Biochemist: Which surface of the target, a Nudix hydrolase domain-containing protein, does this 64-residue minibinder cover?

Target sequence: MATPDFVLALRAKIGTDPLWLPGAIAVVCKDDLVLMVRRSDTGAWTPVTGIIDPGEQPAAAAVRETLEETGVVADPIRLASVDVSGEVVYPNGDRTRFVDLTFRLAWVSGEPYPADGENTEARWFPRDALPEMTAEMRTRVDAGLSDEVSARFKTSPPD

Starting binder: SKIEDVKELIEMYEKEGDEVKEPEAKAIFKRIFPNGKMTFYPGDAKLMLKILRHKLKELEKEAQ

A model of the two together, with the target as the first chain:
């Protein structure tokens, strides 16, 4: 996930202290296919993710990040889940935790490719043959793939 | 053509920003993205321009 300018500005003032950021996660579907990206830094497969910018609506962030990372245009359909990530401690000592809003999106236009430097691959996977991912991320993807109308949420602390 | 439609909608957003009014913009949008079910976003010119400029590049590449 590229570090936005507003985060860099905050870090200049607070150093490595714990920071809470809003994240958008986009579960983009085209028929029985799900859009996945392969991260440049880890080689891991994930749905499209990104930090919600100041003043940006979360659903708009999901649309924007999908376009920026993959070239795909998608419609937001519903909020699928809201949860809090575990704390991430970066190599430079920065401590960050995300409030993650997961959306189901529907494909509108375009074929996926790694449109920016954040990923090495962007492609469709069958929903019954998704690549390996963390249990935390798989729960979010499952929420996006569900037929449920209501968004899922948790009351227990993250692991 | 779709290229002309995309350029027209870009011009509307560049001129009026977040103040672009439907129904004319919505009609053009539907011609560009017939599969789209997006609610028209009149108050999000930045996102719409990003989408439209990307579409223009695709269409121009296809015309080569």
């Amino acid at each position: 996930m590229a570090t936005p300018d507003f985060v860099l500005a905050l870090r200049a003032k607070i150093g490595t202290d714990p920071l809470w950021l809003p994240g958008a996660i986009a579960v983009v579907c085209k028929d029985d296919l799900v859009l996945m990206v392969r991260r440049s830094d880890t080689g891991a497969w994930t749905p499209v993710t990104g930090i919600i910018d100041p003043g940006e609506q979360p659903a708009a962030a999901a649309v924007r990040e999908t376009l920026e990372e993959t070239g795909v245009v998608a419609d937001p359909i519903r909020l699928a889940s809201v949860d809090v990530s575990g704390e991430v401690v970066y190599p430079n000592g920065d401590r960050t935790r995300f409030v993650d809003l997961t959306f189901r999106l529907a494909w509108v236009s375009g074929e996926p490719y790694p449109a920016d430097g954040e990923n090495t691959e962007a492609r469709w996977f069958p929903r019954d043959a998704l690549p390996e991912m963390t249990a935390e991320m798989r729960t979010r993807v499952d929420a996006g793939l569900s037929d449920e109308v209501s968004a899922r949420f948790k009351t227990s602390p993250p692991d | 053509s779709k290229i002309e439609d995309v350029k027209e909608l870009i011009e509307m957003y560049e001129k009026e920003g977040d103040e672009v009014k439907e129904p004319e913009a919505k009609a053009i949008f539907k011609r560009i993205f017939p599969n789209g079910k997006m609610t028209f976003y009149p108050g999000d010119a930045k996102l719409m321009l990003k989408i439209l400029r990307h579409k223009l590049k695709e269409l121009e590449k296809e015309a080569q």

Structural biologist: It covers a helix bearing target A60, V63, R64, L67 and E68, the loop at G71, and strands bearing V73 and V108. All structures and binding outcomes here are computed, not measured.

Biochemist: The first round makes the binder replacements K26->E, N35->V and D44->N. Only D44 reaches the target, grazing its A60. What happens?

Structural biologist: The modelled interaction gets stronger, and this becomes the baseline for further replacements. N44 still grazes A60, and the other two make no steady contact. Elsewhere, binder H54 gains target S109, while binder K46 approaches target R64 and binder K50 leaves it. No single replacement clearly explains the gain.

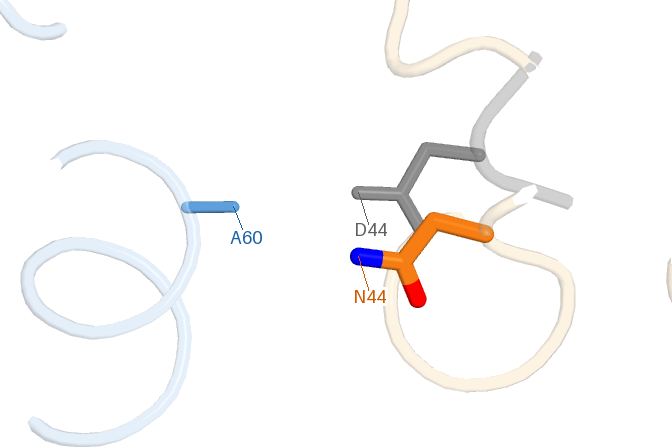
D44->N beside target A60, with the old side chain gray, the new one orange and target residues blue. Each close-up shows one of several predicted models, with close polar atoms joined by dashes; the text goes by what most predictions agree on, which may be fewer bonds.

Biochemist: Loop residue K37 brushes target D75 and V108. What about K37->Y?

Structural biologist: It is predicted to impair binding, so K37 stays. The tyrosine rests against V108, a contact that does not explain the loss.

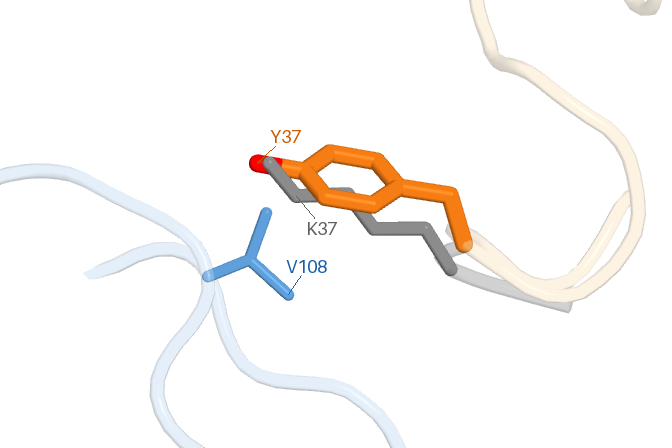
K37->Y with target V108.

Biochemist: K50, in helix 3, lies against target E68 and forms a salt bridge with it. How does K50->E fare?

Structural biologist: Predicted binding is about unchanged, and the baseline stands. Glutamate still lies against E68 despite their like charges, suggesting that the salt bridge contributes little.

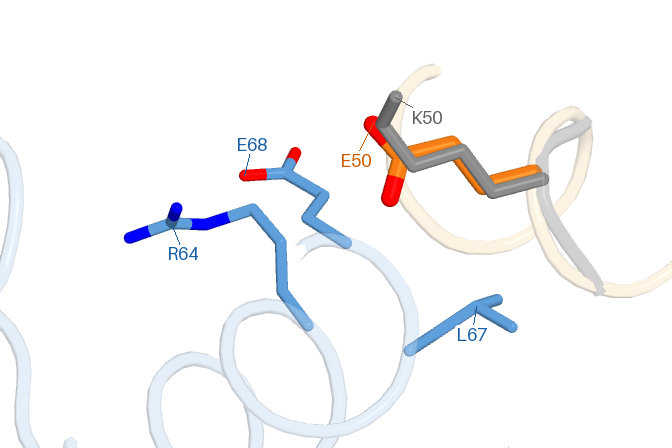
K50->E with target R64, L67 and E68.

Biochemist: Next come N44->Y, L47->R and E58->H. L47 nestles against target A60, V63 and R64, while N44 and E58 skim target A60 and S109, respectively.

Structural biologist: The modelled interaction gets far weaker, and the set is dropped. No reliable pose emerges. Arginine on a nonpolar patch beside the positive R64 is a plausible cause, though it is not isolated.

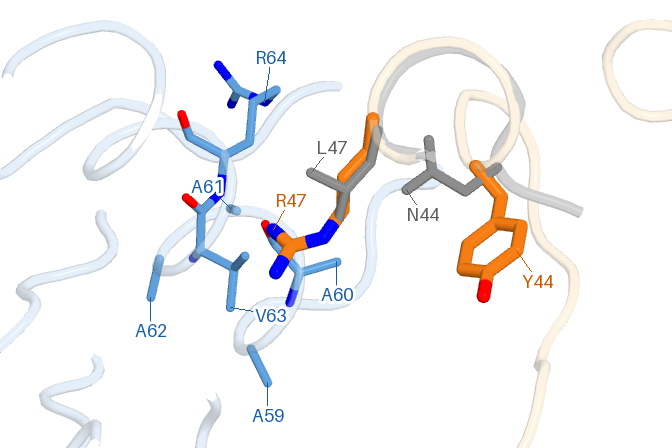
L47->R and N44->Y, laid onto the earlier pose, with target A59 through R64.

Biochemist: And F40->Y, at a loop position with no steady target contact?

Structural biologist: It is predicted to improve binding and joins the baseline. Y40 has no steady contact either, so the contacts leave the benefit of its hydroxyl unexplained.

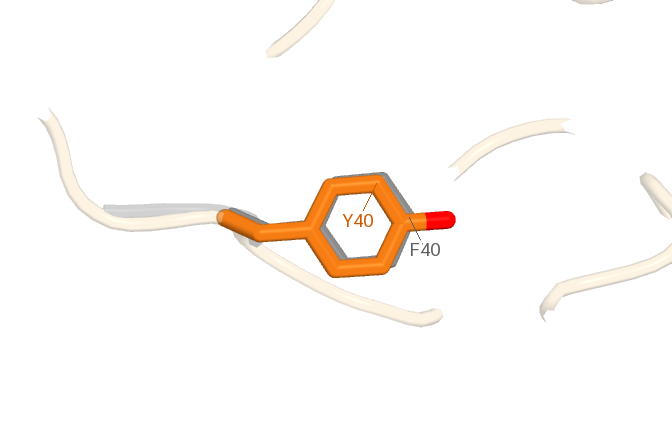
F40->Y, with no target residue near enough to draw.

Biochemist: In the same loop, M38 rests on target V73 and V108. What does M38->G do?

Structural biologist: The modelled interaction holds about level, and M38 is retained. The glycine backbone hydrogen-bonds to target D75, and binder K37 settles onto V108, perhaps making up for the missing methionine.

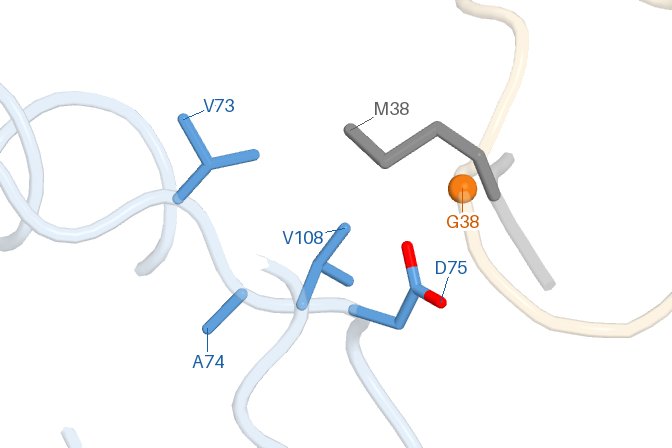
M38->G with target V73, A74, D75 and V108.

Biochemist: I51, in helix 3, only grazes target L67. What follows from I51->R?

Structural biologist: It is predicted to impair binding severely and is discarded. The binder cannot be placed with confidence. A long, charged side chain probably fits poorly beside nonpolar target L67 and V73.

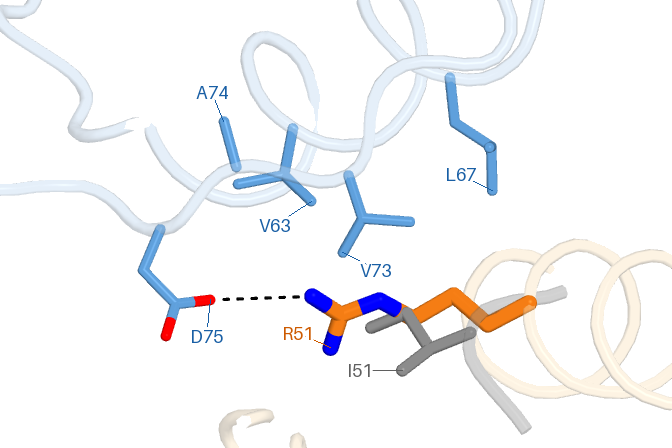
I51->R with target V63, L67, V73, A74 and D75.

Biochemist: What about Y41->F, K46->I and E58->K together? Loop residue Y41 sits on target A60, while K46 and E58, in helix 3, brush target E68 and S109, respectively.

Structural biologist: The modelled interaction becomes much weaker, so none is kept. F41 touches target A60, V63 and P76, I46 has no steady contact, and K58 still brushes S109. Binder K50 loses its packing on E68, and binder H54 its hydrogen bond to the target G71 backbone. Those losses may outweigh the ring's added contacts.

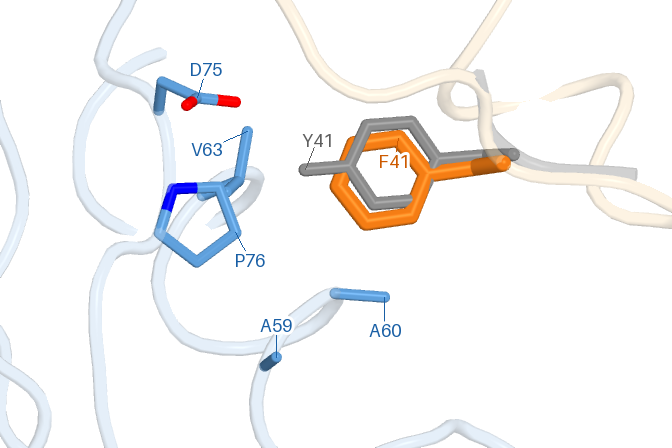
Y41->F with target A59, A60, V63, D75 and P76.

Biochemist: Now V35->N restores a starting residue, alongside K37->N and K50->L. V35 has no steady partner, K37 skims target D75 and V108, and K50 pairs with target E68.

Structural biologist: Together they are predicted to improve binding, giving a new baseline. L50 lies across target R64, L67 and E68, and binder K46 now leans on R64. The asparagines behave much like their predecessors. Leucine likely suits L67 and the hydrocarbon stems of its charged neighbours, but the credit belongs to the set.

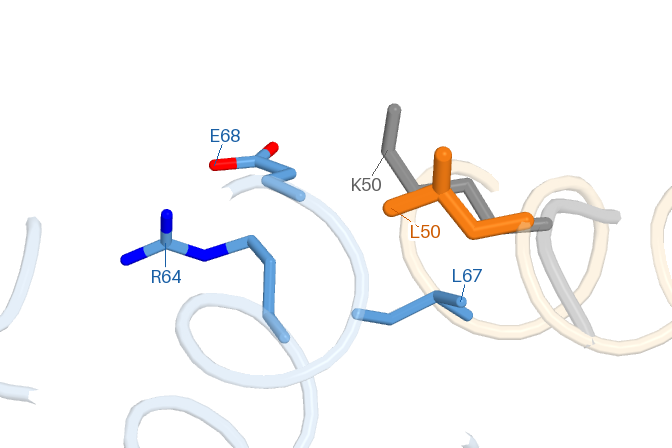
K50->L with target R64, L67 and E68.

Biochemist: With L50 touching those target residues, how does L50->V compare?

Structural biologist: The modelled interaction is far weaker, and leucine stays. There is no dependable pose to inspect. Valine may be too short for a surface that lysine, glutamate and leucine all reach, and its branching near the backbone is less favorable in a helix.

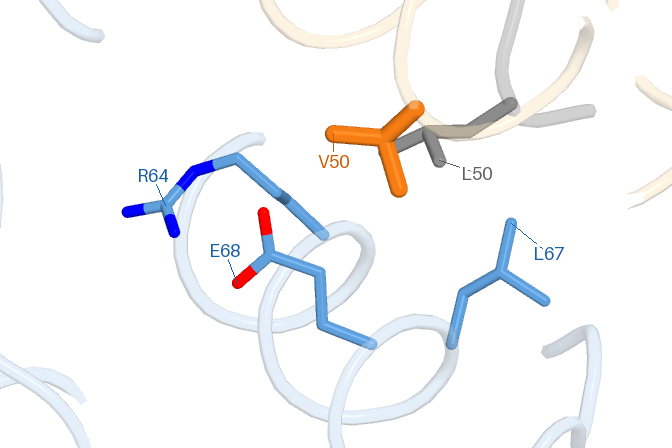
L50->V with target R64, L67 and E68.

Biochemist: Another round combines Y41->L, K46->R and E58->Y. At this point Y41 contacts target A60 and V63, K46 leans on target R64, and E58 hydrogen-bonds to target S109.

Structural biologist: This is predicted to impair binding greatly, leaving the baseline as it is. The pose shifts, and R46 forms salt bridges with target D53 and E56 while remaining near R64. Binder F33 and I51 also gain contacts. However, L41 and Y58 have no steady partners, binder M38 leaves target V108, and binder T39 loses its hydrogen bonds to target D75. The new salt bridges apparently cannot compensate.

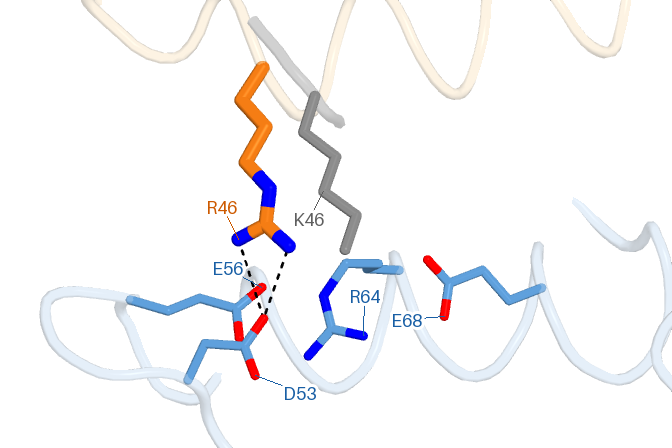
K46->R with target D53, E56, R64 and E68.

Biochemist: What of N37->R, Y41->F and N44->D? N37 lightly touches target D75 and V108, Y41 rests on target A60 and V63, and N44 grazes A60.

Structural biologist: The modelled interaction gets weaker, and the replacements are set aside. In a shifted pose, R37 only skims target D75, I77 and V108, while F41 and D44 lack steady contacts. Binder Y40 engages target V63, A74 and P76, but binder K46 leaves target R64 and binder L50 leaves target E68. Both sets containing F41 lose ground, hinting that the tyrosine hydroxyl matters without establishing it.

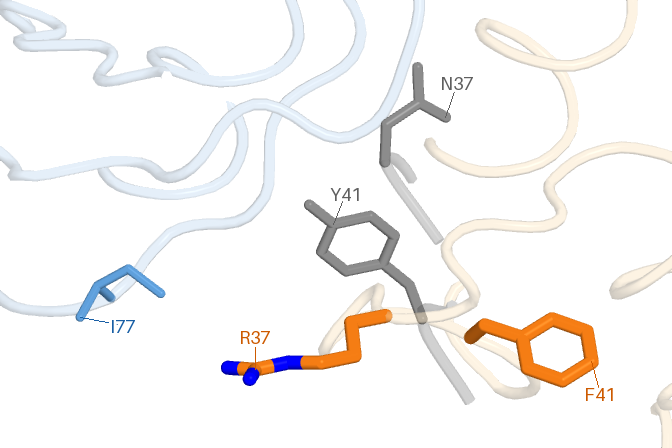
Y41->F and N37->R with target I77, the old binder laid onto the new pose.

Biochemist: Then there are M38->D, T39->S and I51->V. M38 covers target V73 and V108, T39 hydrogen-bonds to target D75 through backbone and side chain, and I51 brushes target L67.

Structural biologist: The combination is predicted to impair binding and is not carried forward. The binder shifts, with D38 and S39 making no steady contact and its Y41 leaving target A60 and V63. V51 meets V73, and binder F33 and N35 reach V108. Since glycine is tolerated at position 38, aspartate's charge near the valines and D75 seems a likelier problem than losing methionine, although the other replacements may contribute.

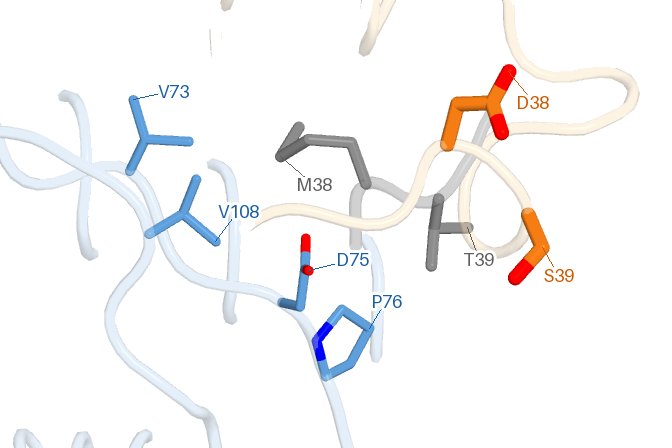
M38->D and T39->S with target V73, D75, P76 and V108.

Biochemist: How about I51->D alone, where the isoleucine just reaches target L67?

Structural biologist: A much weaker modelled interaction results, so I51 remains. No trustworthy pose is found. With arginine faring similarly, this position seems to reject either charge, perhaps because the interface would cut it off from water.

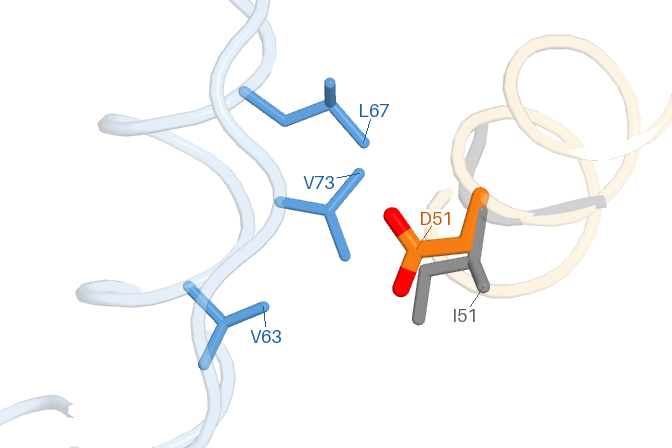
I51->D, laid onto the earlier pose, with target V63, L67 and V73.

Biochemist: P23, in helix 2, has no steady contact with the target. What does P23->A bring?

Structural biologist: The modelled interaction gets stronger, and A23 enters the baseline. It makes no steady contact itself, but the pose shifts. Binder F33 gains target V108 and S109, and binder N35 gains V108. Meanwhile binder M38 leaves target V73 and V108, and binder T39 loses its backbone bond to target D75. Removing proline may let helix 2 and the following loop settle differently.

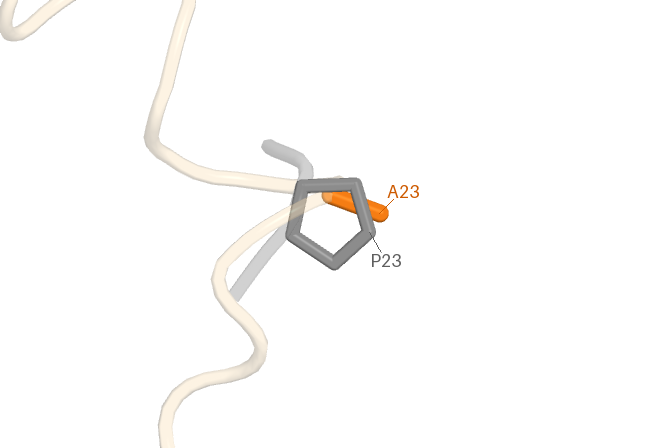
P23->A, the old binder laid onto the new pose, with no target residue near enough to draw.

Biochemist: And G36->P, N44->F and I51->L? Loop residue G36 skims target D75 and V108, N44 grazes target A60, and I51 now sits on target V73.

Structural biologist: They are predicted to impair binding sharply and are dropped. P36 has no steady contact, F44 lies on target E56 and A60, and L51 keeps V73. The pose shifts again, restoring the contacts of binder M38 and T39 at the expense of those just gained by binder F33 and N35. Proline may restrict a loop that needs glycine's flexibility, but its effect is not isolated.

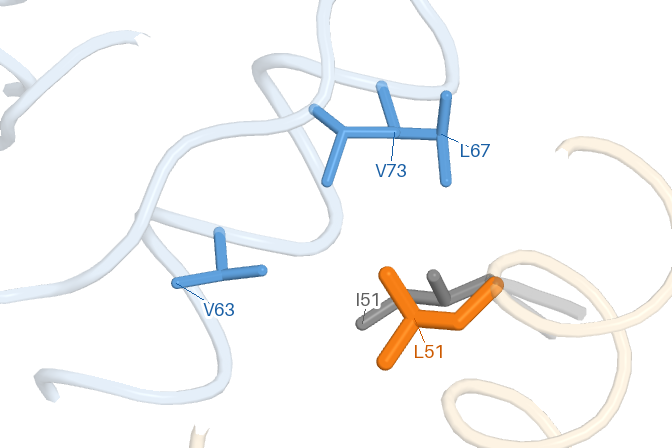
I51->L with target V63, L67 and V73.

Biochemist: Which design comes out best overall?

Structural biologist: The baseline carrying P23->A, K26->E, K37->N, F40->Y, D44->N and K50->L. Its modelled interaction is far stronger than the starting design's, and its interface is predicted with confidence.

Final binder: SKIEDVKELIEMYEKEGDEVKEAEAEAIFKRIFPNGNMTYYPGNAKLMLLILRHKLKELEKEAQ

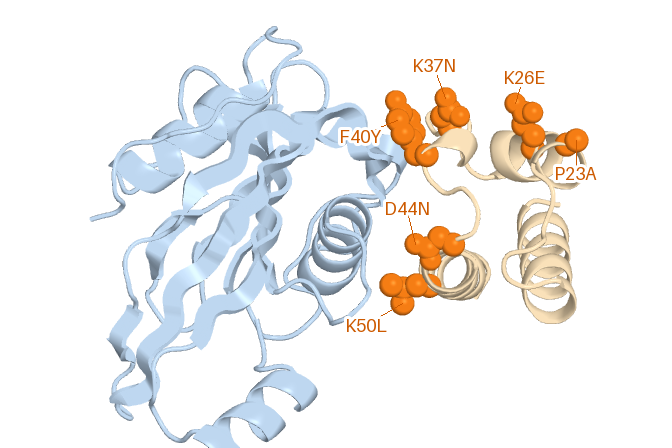
The whole final complex, with the target pale blue, the binder pale orange and side chains that differ from the start as orange spheres.

Biochemist: So what does this target want from a binder?

Structural biologist: The predictions favor a nonpolar face on helix 3, with L47 on target A60, V63 and R64, L50 on target R64 and L67, and I51 on target V73. Further along, binder H54 covers target L67 and G71, and binder K55 hydrogen-bonds to target S109.

In the binder's loop, they favor aromatic rings and hydrogen-bonding groups. F33 and N35 meet target V108, the N37 backbone bonds to target D75, and Y40 lies along target D75, P76 and I77. Y41 rests on target V63, D75 and P76 while hydrogen-bonding to D75 and the A74 backbone.

They disfavor charge at binder position 51, valine at 50 and tyrosine at 37. Arginine at 47, proline at 36 and replacing Y41 also look risky, though that evidence comes only from combined replacements.